Engineer: The target is the BRCT domain of human PARP4, a protein mono-ADP-ribosyltransferase, and the binder is a nanobody.

Target sequence: MVMGIFANCIFCLKVKYLPQQQKKKLQTDIKENGGKFSFSLNPQCTHIILDNADVLSQYQLNSIQKNHVHIANPDFIWKSIREKRLLDVKNYDP

Starting nanobody: QWQLVESGGGLVQAGGSLRLSCTASGFTFSSLGMGWYRQTAGNEREWVAFIDPGGKTYYADSVKGRFTISRDNAKNTVYLQMNSLKPEDTAVYYCAANRIKGGRLQFYWGQGTPVTVSS

Structure prediction before any mutation:
């Protein structure tokens, strides 16, 4: 059985500006590749996916500062799928 | 080396106004989120206002309608216009910058500028 590239990933999705069709595709792409997602930041989240840096409230910024969660844009997800491996978040800042 | 330098603090009568400034260097300023925090002795820093890189503004409930945050990217400067000041606004005011870099949120703090509001 082939493990999905997101098998150890729990994504908090904060994608305010994506069209609804792309939001649904992002969710499906995550699940089909072994990942989980939520719309709320919680302690189990490994990543926050932002389509723009201005999406976060000040409360969420403080929470992110206290946690070791990775921050990336949606291209991180799609490029990881395209390359069939979990990429490094460092090149995918929102 | 980066720097955040606050100015404009001082002593003011209740009902008065002050304008705080914070000039940033060593950053790409237009990409920063900028905010103001304040702190009284024996307490944690309290968030006051925030302006994101795109210019959208946010305020703590205690200052809404009285304080206005703004930025001038050409001058690498963020401002806090404080009107209708009250004695409870007395604090050291800190400029803060944040950015997302390398998948992480980074915060930077200024040295603070004292504000005293007398009754």
């Amino acid at each position: 059985m082939v493990m999905g590239i997101f098998a150890n990933c729990i994504f908090c999705l904060k994608v305010k500006y994506l069209p609804q069709q792309q939001k649904k595709k992002l969710q499906t792409d995550i699940k089909e590749n072994g990942g989980k997602f939520s719309f709320s930041l919680n302690p189990q989240c490994t990543h926050i996916i932002l389509d723009n840096a201005d999406v976060l409230s000040q409360y969420q910024l403080n929470s992110i500062q206290k946690n070791h969660v990775h921050i990336a844009n949606p291209d991180f997800i799609w490029k990881s799928i395209r390359e069939k491996r979990l990429l490094d978040v460092k090149n995918y800042d929102p | 080396q980066w720097q955040l330098v606050e100015s404009g603090g001082g002593l003011v009568q209740a009902g008065g106004s002050l304008r705080l400034s914070c000039t940033a260097s060593g950053f790409t300023f237009s990409s920063l989120g900028m905010g103001w925090y304040r702190q009284t002795a024996g307490n944690e820093r309290e968030w006051v206002a925030f302006i994101d890189p795109g210019g959208k503004t946010y305020y703590a409930d205690s200052v809404k309608g009285r304080f206005t945050i703004s930025r001038d990217n050409a001058k690498n400067t963020v401002y806090l216009q404080m009107n209708s000041l009250k004695p409870e606004d007395t604090a050291v005011y800190y400029c803060a910058a944040n950015r997302i870099k390398g998948g992480r949120l980074q915060f930077y703090w200024g040295q603070g500028t004292p504000v005293t509001v007398s009754s």

How does it sit on the target?

Analyst: All structures and binding outcomes here come from computation, not measurement. Numbering runs sequentially along each chain, without an antibody scheme.

The nanobody's framework residues Tyr37 and Trp47 meet target Gln58. In CDR2, Phe50 rests on target Leu61, and Asp52 lies against target Asp54. In CDR3, Ile100 contacts target Ile71 and Pro94, Leu105 covers target Leu61 and Ile64, and Phe107 meets target Gln65. The backbones of binder Gly102 and Gly103 hydrogen-bond to target Asp93, and Gly103 also bonds to the backbone of target Ile71.

Engineer: The first round combines p.Pro53Gly and p.Tyr58Phe in CDR2 with p.Phe107Tyr in CDR3. What happens?

Analyst: Predicted binding stays about the same, so the starting design remains the parent sequence, the one to beat. Binder Phe58 gains packing on target Ser57 and Gln58, Gly53 grazes target Asp54, and Tyr107 keeps the contact with target Gln65. Both framework contacts with target Gln58 disappear, so gains and losses may cancel.

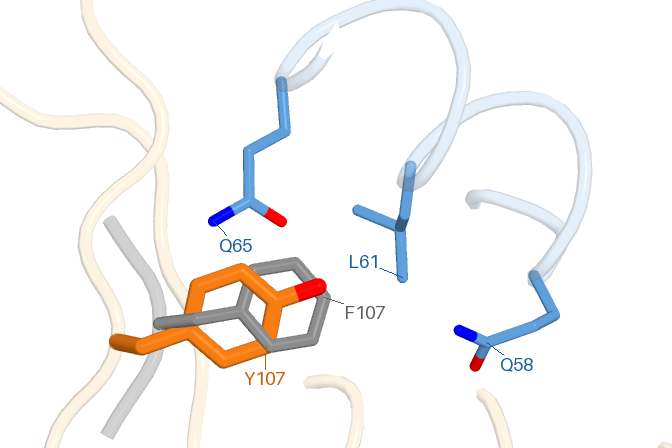
The p.Phe107Tyr mutation, with the old side chain in gray, the new one in orange, and target Gln58, Leu61 and Gln65 in blue. These views use one predicted model apiece and draw its polar contacts as dashes; the description keeps to bonds found in a majority of the models.

Engineer: What about p.Asp52Trp in CDR2?

Analyst: It is expected to help greatly, and it enters the parent sequence. Aspartate puts a negative charge beside the target's negative Asp54. Tryptophan removes that pairing and spreads across target Ala53, Asp54 and Leu61, while binder Tyr58 gains a hydrogen bond to the backbone of target Asp54. Less repulsion and broader packing probably both contribute.

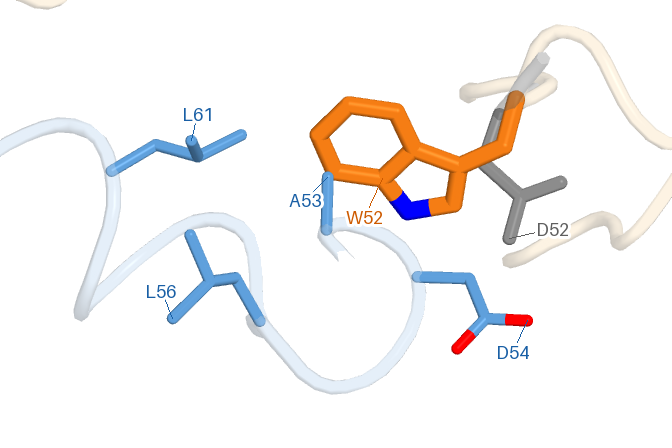
The p.Asp52Trp mutation beside target Ala53, Asp54, Leu56 and Leu61.

Engineer: And p.Gly102Tyr in CDR3?

Analyst: By the model, binding is about as likely as before, and the mutation is not kept. The backbone bond to target Asp93 survives, and the new ring reaches target Lys90. Elsewhere, binder Lys56 gains a salt bridge to target Asp54, while binder Tyr58 loses its bond to that residue. The position seems to tolerate a side chain without profiting from it.

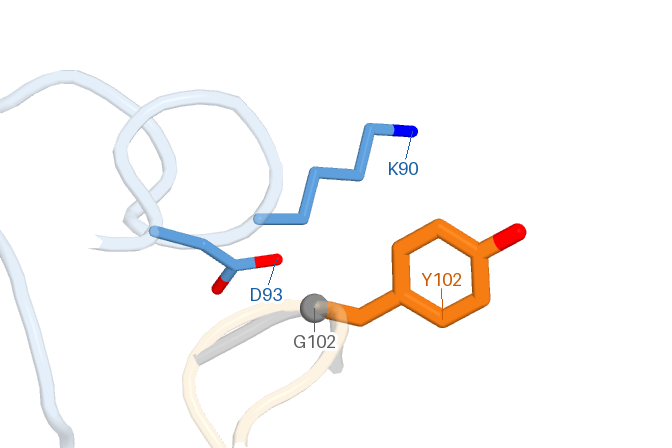
The p.Gly102Tyr mutation with target Lys90 and Asp93.

Engineer: How does p.Trp52Leu fare together with p.Gly102His and p.Gly103Tyr?

Analyst: That design is far less likely to bind, by the model, and is dropped. It cannot be placed reliably on the target, so its contacts are uncertain. The mutations replace the broad tryptophan ring and both glycines whose backbones bond to target Asp93. Lost packing or a distorted CDR3 could be responsible, but no single mutation can be blamed.

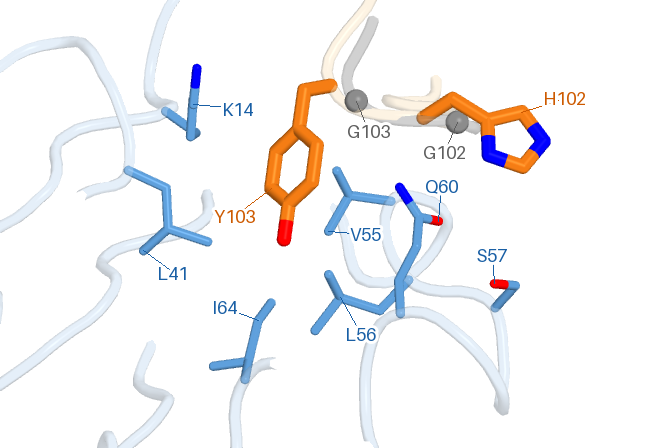
The p.Gly103Tyr and p.Gly102His mutations, with the old binder laid onto the new pose, near target residues including Val55, Leu56 and Ser57.

Engineer: What does p.Asn98Val do in CDR3?

Analyst: It is expected to help a great deal and is carried forward. Asparagine only brushes target Leu61, and valine makes no lasting target contact, so direct contacts do not explain the gain. Binder Tyr37 adds packing on target Gln58, as does binder Tyr58 on target Leu56 and Ser57. A small nonpolar residue here may help the surrounding surface settle.

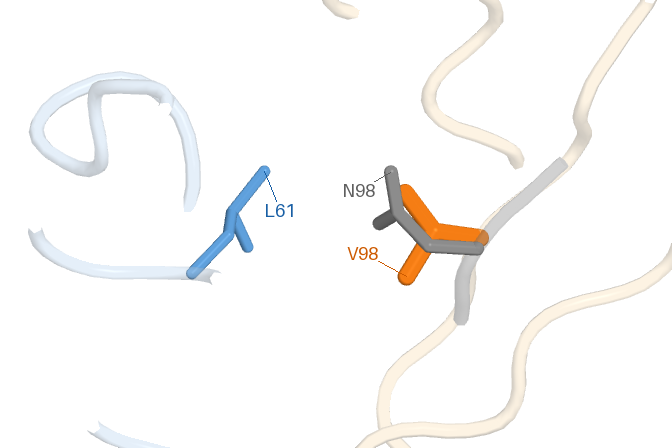
The p.Asn98Val mutation near target Leu61.

Engineer: Back in CDR2, what comes of p.Lys56Arg?

Analyst: Little change in binding is expected, so lysine stays. Both side chains lie against target Asp54 and hold a positive charge near the target's positive Lys16. Arginine adds a hydrogen bond to the Asp54 backbone, with no evident benefit.

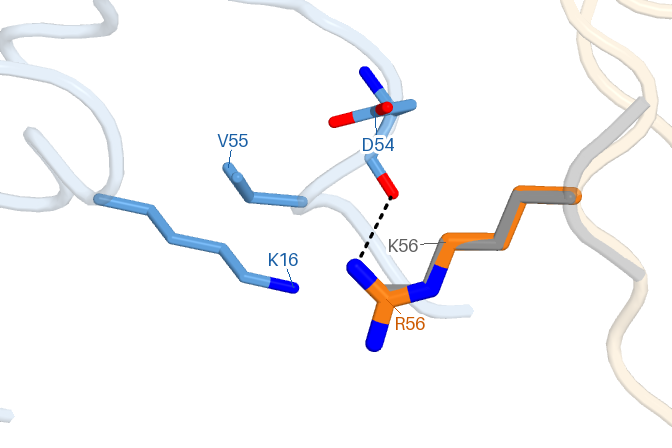
The p.Lys56Arg mutation with target Lys16, Asp54 and Val55.

Engineer: How about p.Leu32Val in CDR1?

Analyst: This one is expected to hurt, and the parent sequence keeps leucine. Neither residue touches the target consistently, so the contacts leave the result unexplained. Leucine might support the nanobody's own loops better.

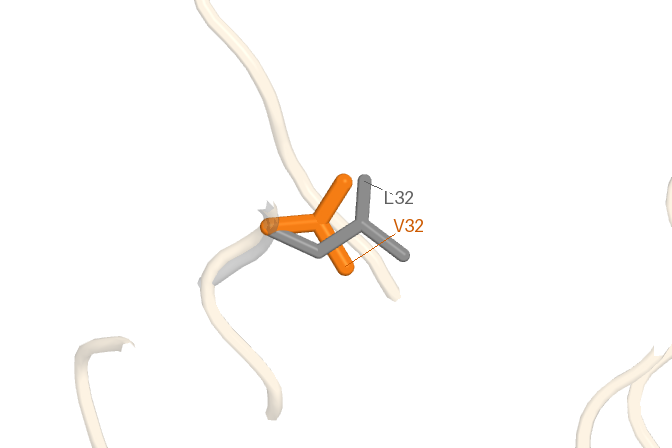
The p.Leu32Val mutation, with no target residue close enough to draw.

Engineer: What is the outcome of p.Trp52Tyr?

Analyst: Binding becomes much less likely, by the model, so tryptophan stays. In the parent sequence, Trp52 now also hydrogen-bonds to the backbone of target Leu56. Tyrosine preserves that bond and the contact with target Asp54, but loses target Ala53 and Leu61. Binder Phe50 comes off Leu61 too. A single ring appears too small to span this patch.

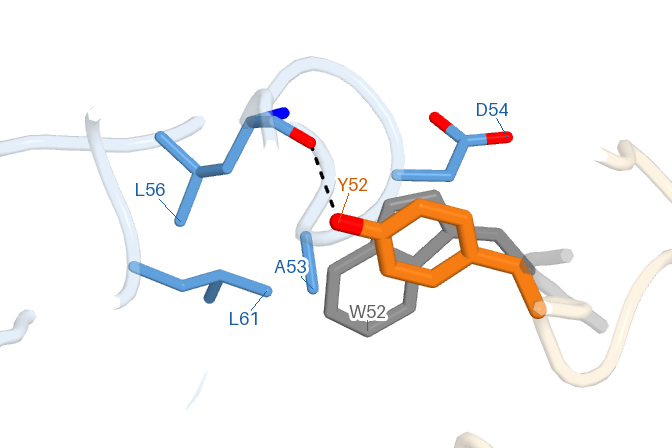
The p.Trp52Tyr mutation among target Ala53, Asp54, Leu56 and Leu61.

Engineer: And p.Trp52Val?

Analyst: It is expected to hurt badly and is set aside. Valine only skims target Asp54 and Leu56, and binder Tyr37 loses its hold on target Gln58. Binder Pro53 and Gly54 pick up contacts with target Asp54, but apparently cannot replace the large ring.

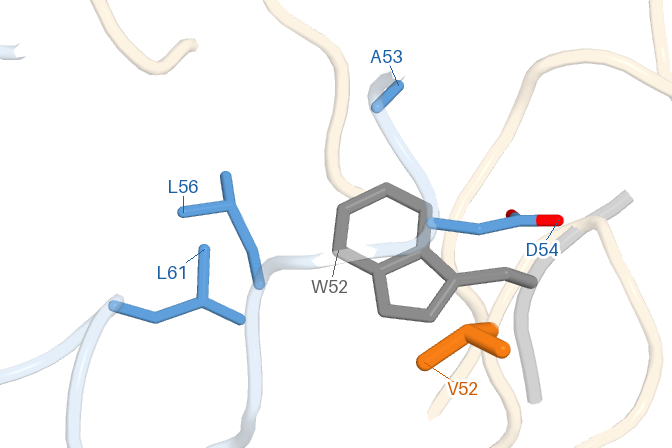
The p.Trp52Val mutation with target Ala53, Asp54, Leu56 and Leu61.

Engineer: What does p.Tyr58Phe do on its own?

Analyst: The nanobody is less likely to bind, by the model, and the parent sequence stands. The ring still rests on target Leu56 and Ser57, but with the hydroxyl goes the hydrogen bond to the backbone of target Asp54. Binder Tyr37 also loses packing on target Gln58. Those losses plausibly explain the cost in this background.

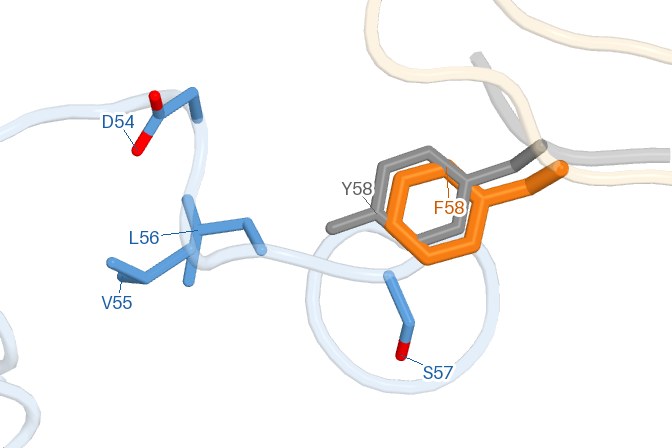
The p.Tyr58Phe mutation alongside target Asp54, Val55, Leu56 and Ser57.

Engineer: Suppose p.Ser31Lys in CDR1 comes with p.Phe50Leu and p.Tyr58Phe in CDR2?

Analyst: Together they are expected to help, and all three join the parent sequence. Binder position 31 has no stable target contact before or after. Leu50 keeps the contact with target Leu61, Phe58 again gives up its hydrogen bond, and framework Trp47 gains one to target Gln58. Since p.Tyr58Phe alone is unfavorable, one or both companions probably compensate, but this round cannot separate them.

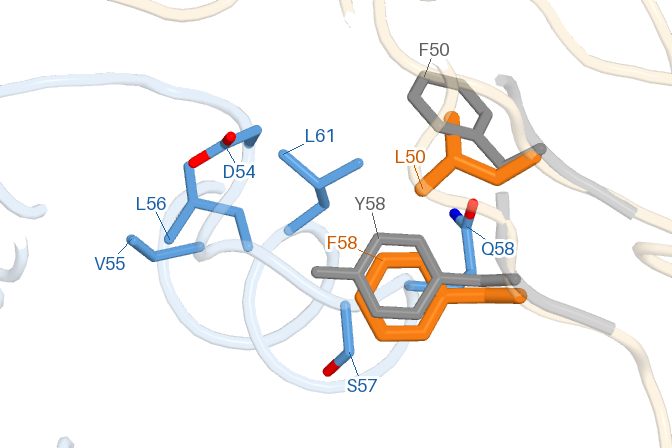
The p.Tyr58Phe and p.Phe50Leu mutations with target Asp54 through Gln58, and Leu61.

Engineer: Where does p.Trp52Glu lead?

Analyst: To a design far less likely to bind, by the model, which is discarded. Glutamate puts negative charge back beside target Asp54 and gives up the packing on target Ala53 and Leu61, along with the bond to target Leu56. Repulsion probably compounds the lost coverage.

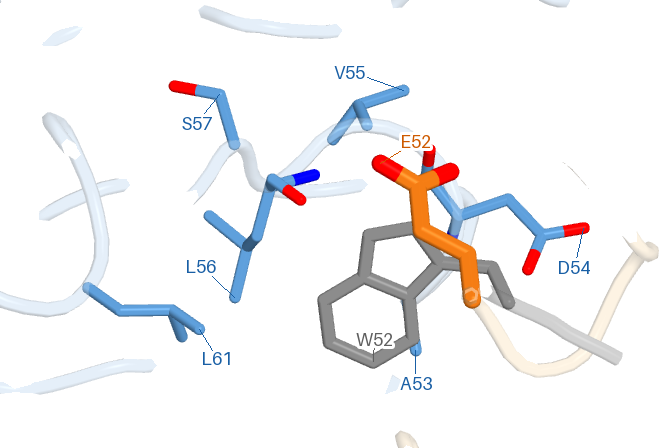
The p.Trp52Glu mutation near target Ala53 through Ser57, and Leu61.

Engineer: In CDR3, what about p.Val98Trp?

Analyst: It is expected to hurt severely, so valine remains. Tryptophan presses on target Leu61, which valine at most grazes. However, binder Leu50 loses that same residue, and binder Tyr37 and Trp47 both lose their hydrogen bonds to target Gln58. The added bulk seems to win one contact by displacing more useful ones.

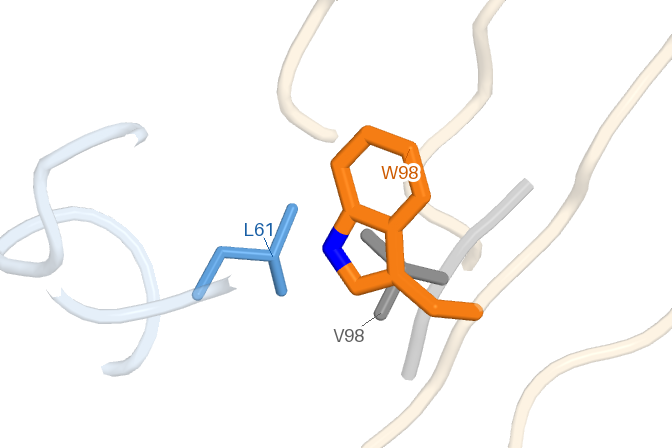
The p.Val98Trp mutation beside target Leu61.

Engineer: How does p.Trp52Arg fare?

Analyst: By the model, it is much less likely to bind, and the parent sequence is unchanged. Arginine forms a salt bridge with target Asp54 and hydrogen bonds to the backbones of target Ala53, Asp54 and Leu56. Yet binder positions 50 and 52 both lose target Leu61, and binder Trp47 loses its bond to target Gln58. Complementary charge seems a poor substitute for the ring's packing.

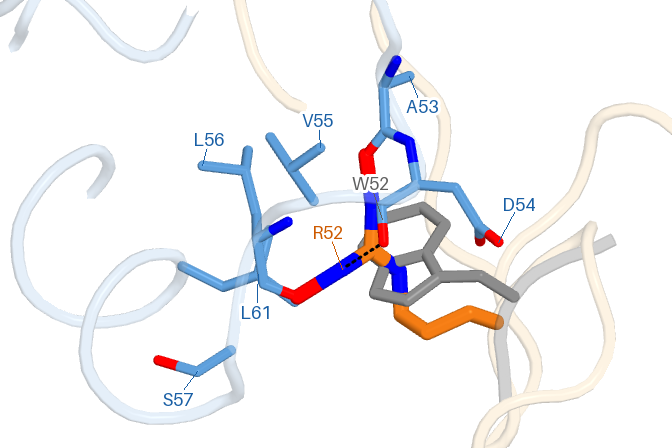
The p.Trp52Arg mutation with target Ala53 through Ser57, and Leu61.

Engineer: Which design comes out best overall?

Analyst: The one carrying p.Ser31Lys, p.Phe50Leu, p.Asp52Trp, p.Tyr58Phe and p.Asn98Val. By the model, it is far more likely to bind than the starting design, and its interface is predicted with confidence.

Final sequence: QWQLVESGGGLVQAGGSLRLSCTASGFTFSKLGMGWYRQTAGNEREWVALIWPGGKTFYADSVKGRFTISRDNAKNTVYLQMNSLKPEDTAVYYCAAVRIKGGRLQFYWGQGTPVTVSS

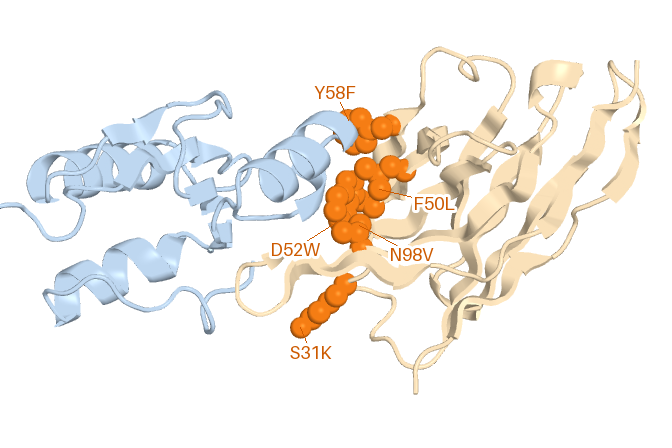
The whole final complex, with the target in pale blue, the binder in pale orange and the side chains that differ from the start as orange spheres.

Engineer: So what does this target want from a binder?

Analyst: The predictions favor tryptophan at binder position 52, the only residue tried there that packs across target Ala53, Asp54 and Leu61. They also favor compact, nonpolar valine at 98, with framework Tyr37 and Trp47 hydrogen-bonding to target Gln58.

Around these, the favored design has a hydrophobic residue at 50 against target Leu61 and an aromatic ring at 58 against target Leu56 and Ser57. CDR3 supplies nonpolar packing through Ile100, Leu105 and Phe107, backbone bonds through Gly102 and Gly103, and an Arg104 bond to the backbone of target His68, though most of these are not tested individually.

The predictions argue against smaller or charged residues at binder position 52, tryptophan's bulk at 98, shortening Leu32 to valine, and removing the Tyr58 hydroxyl on its own. An added contact appears to be a poor trade when it disturbs those already made with target Gln58 and Leu61.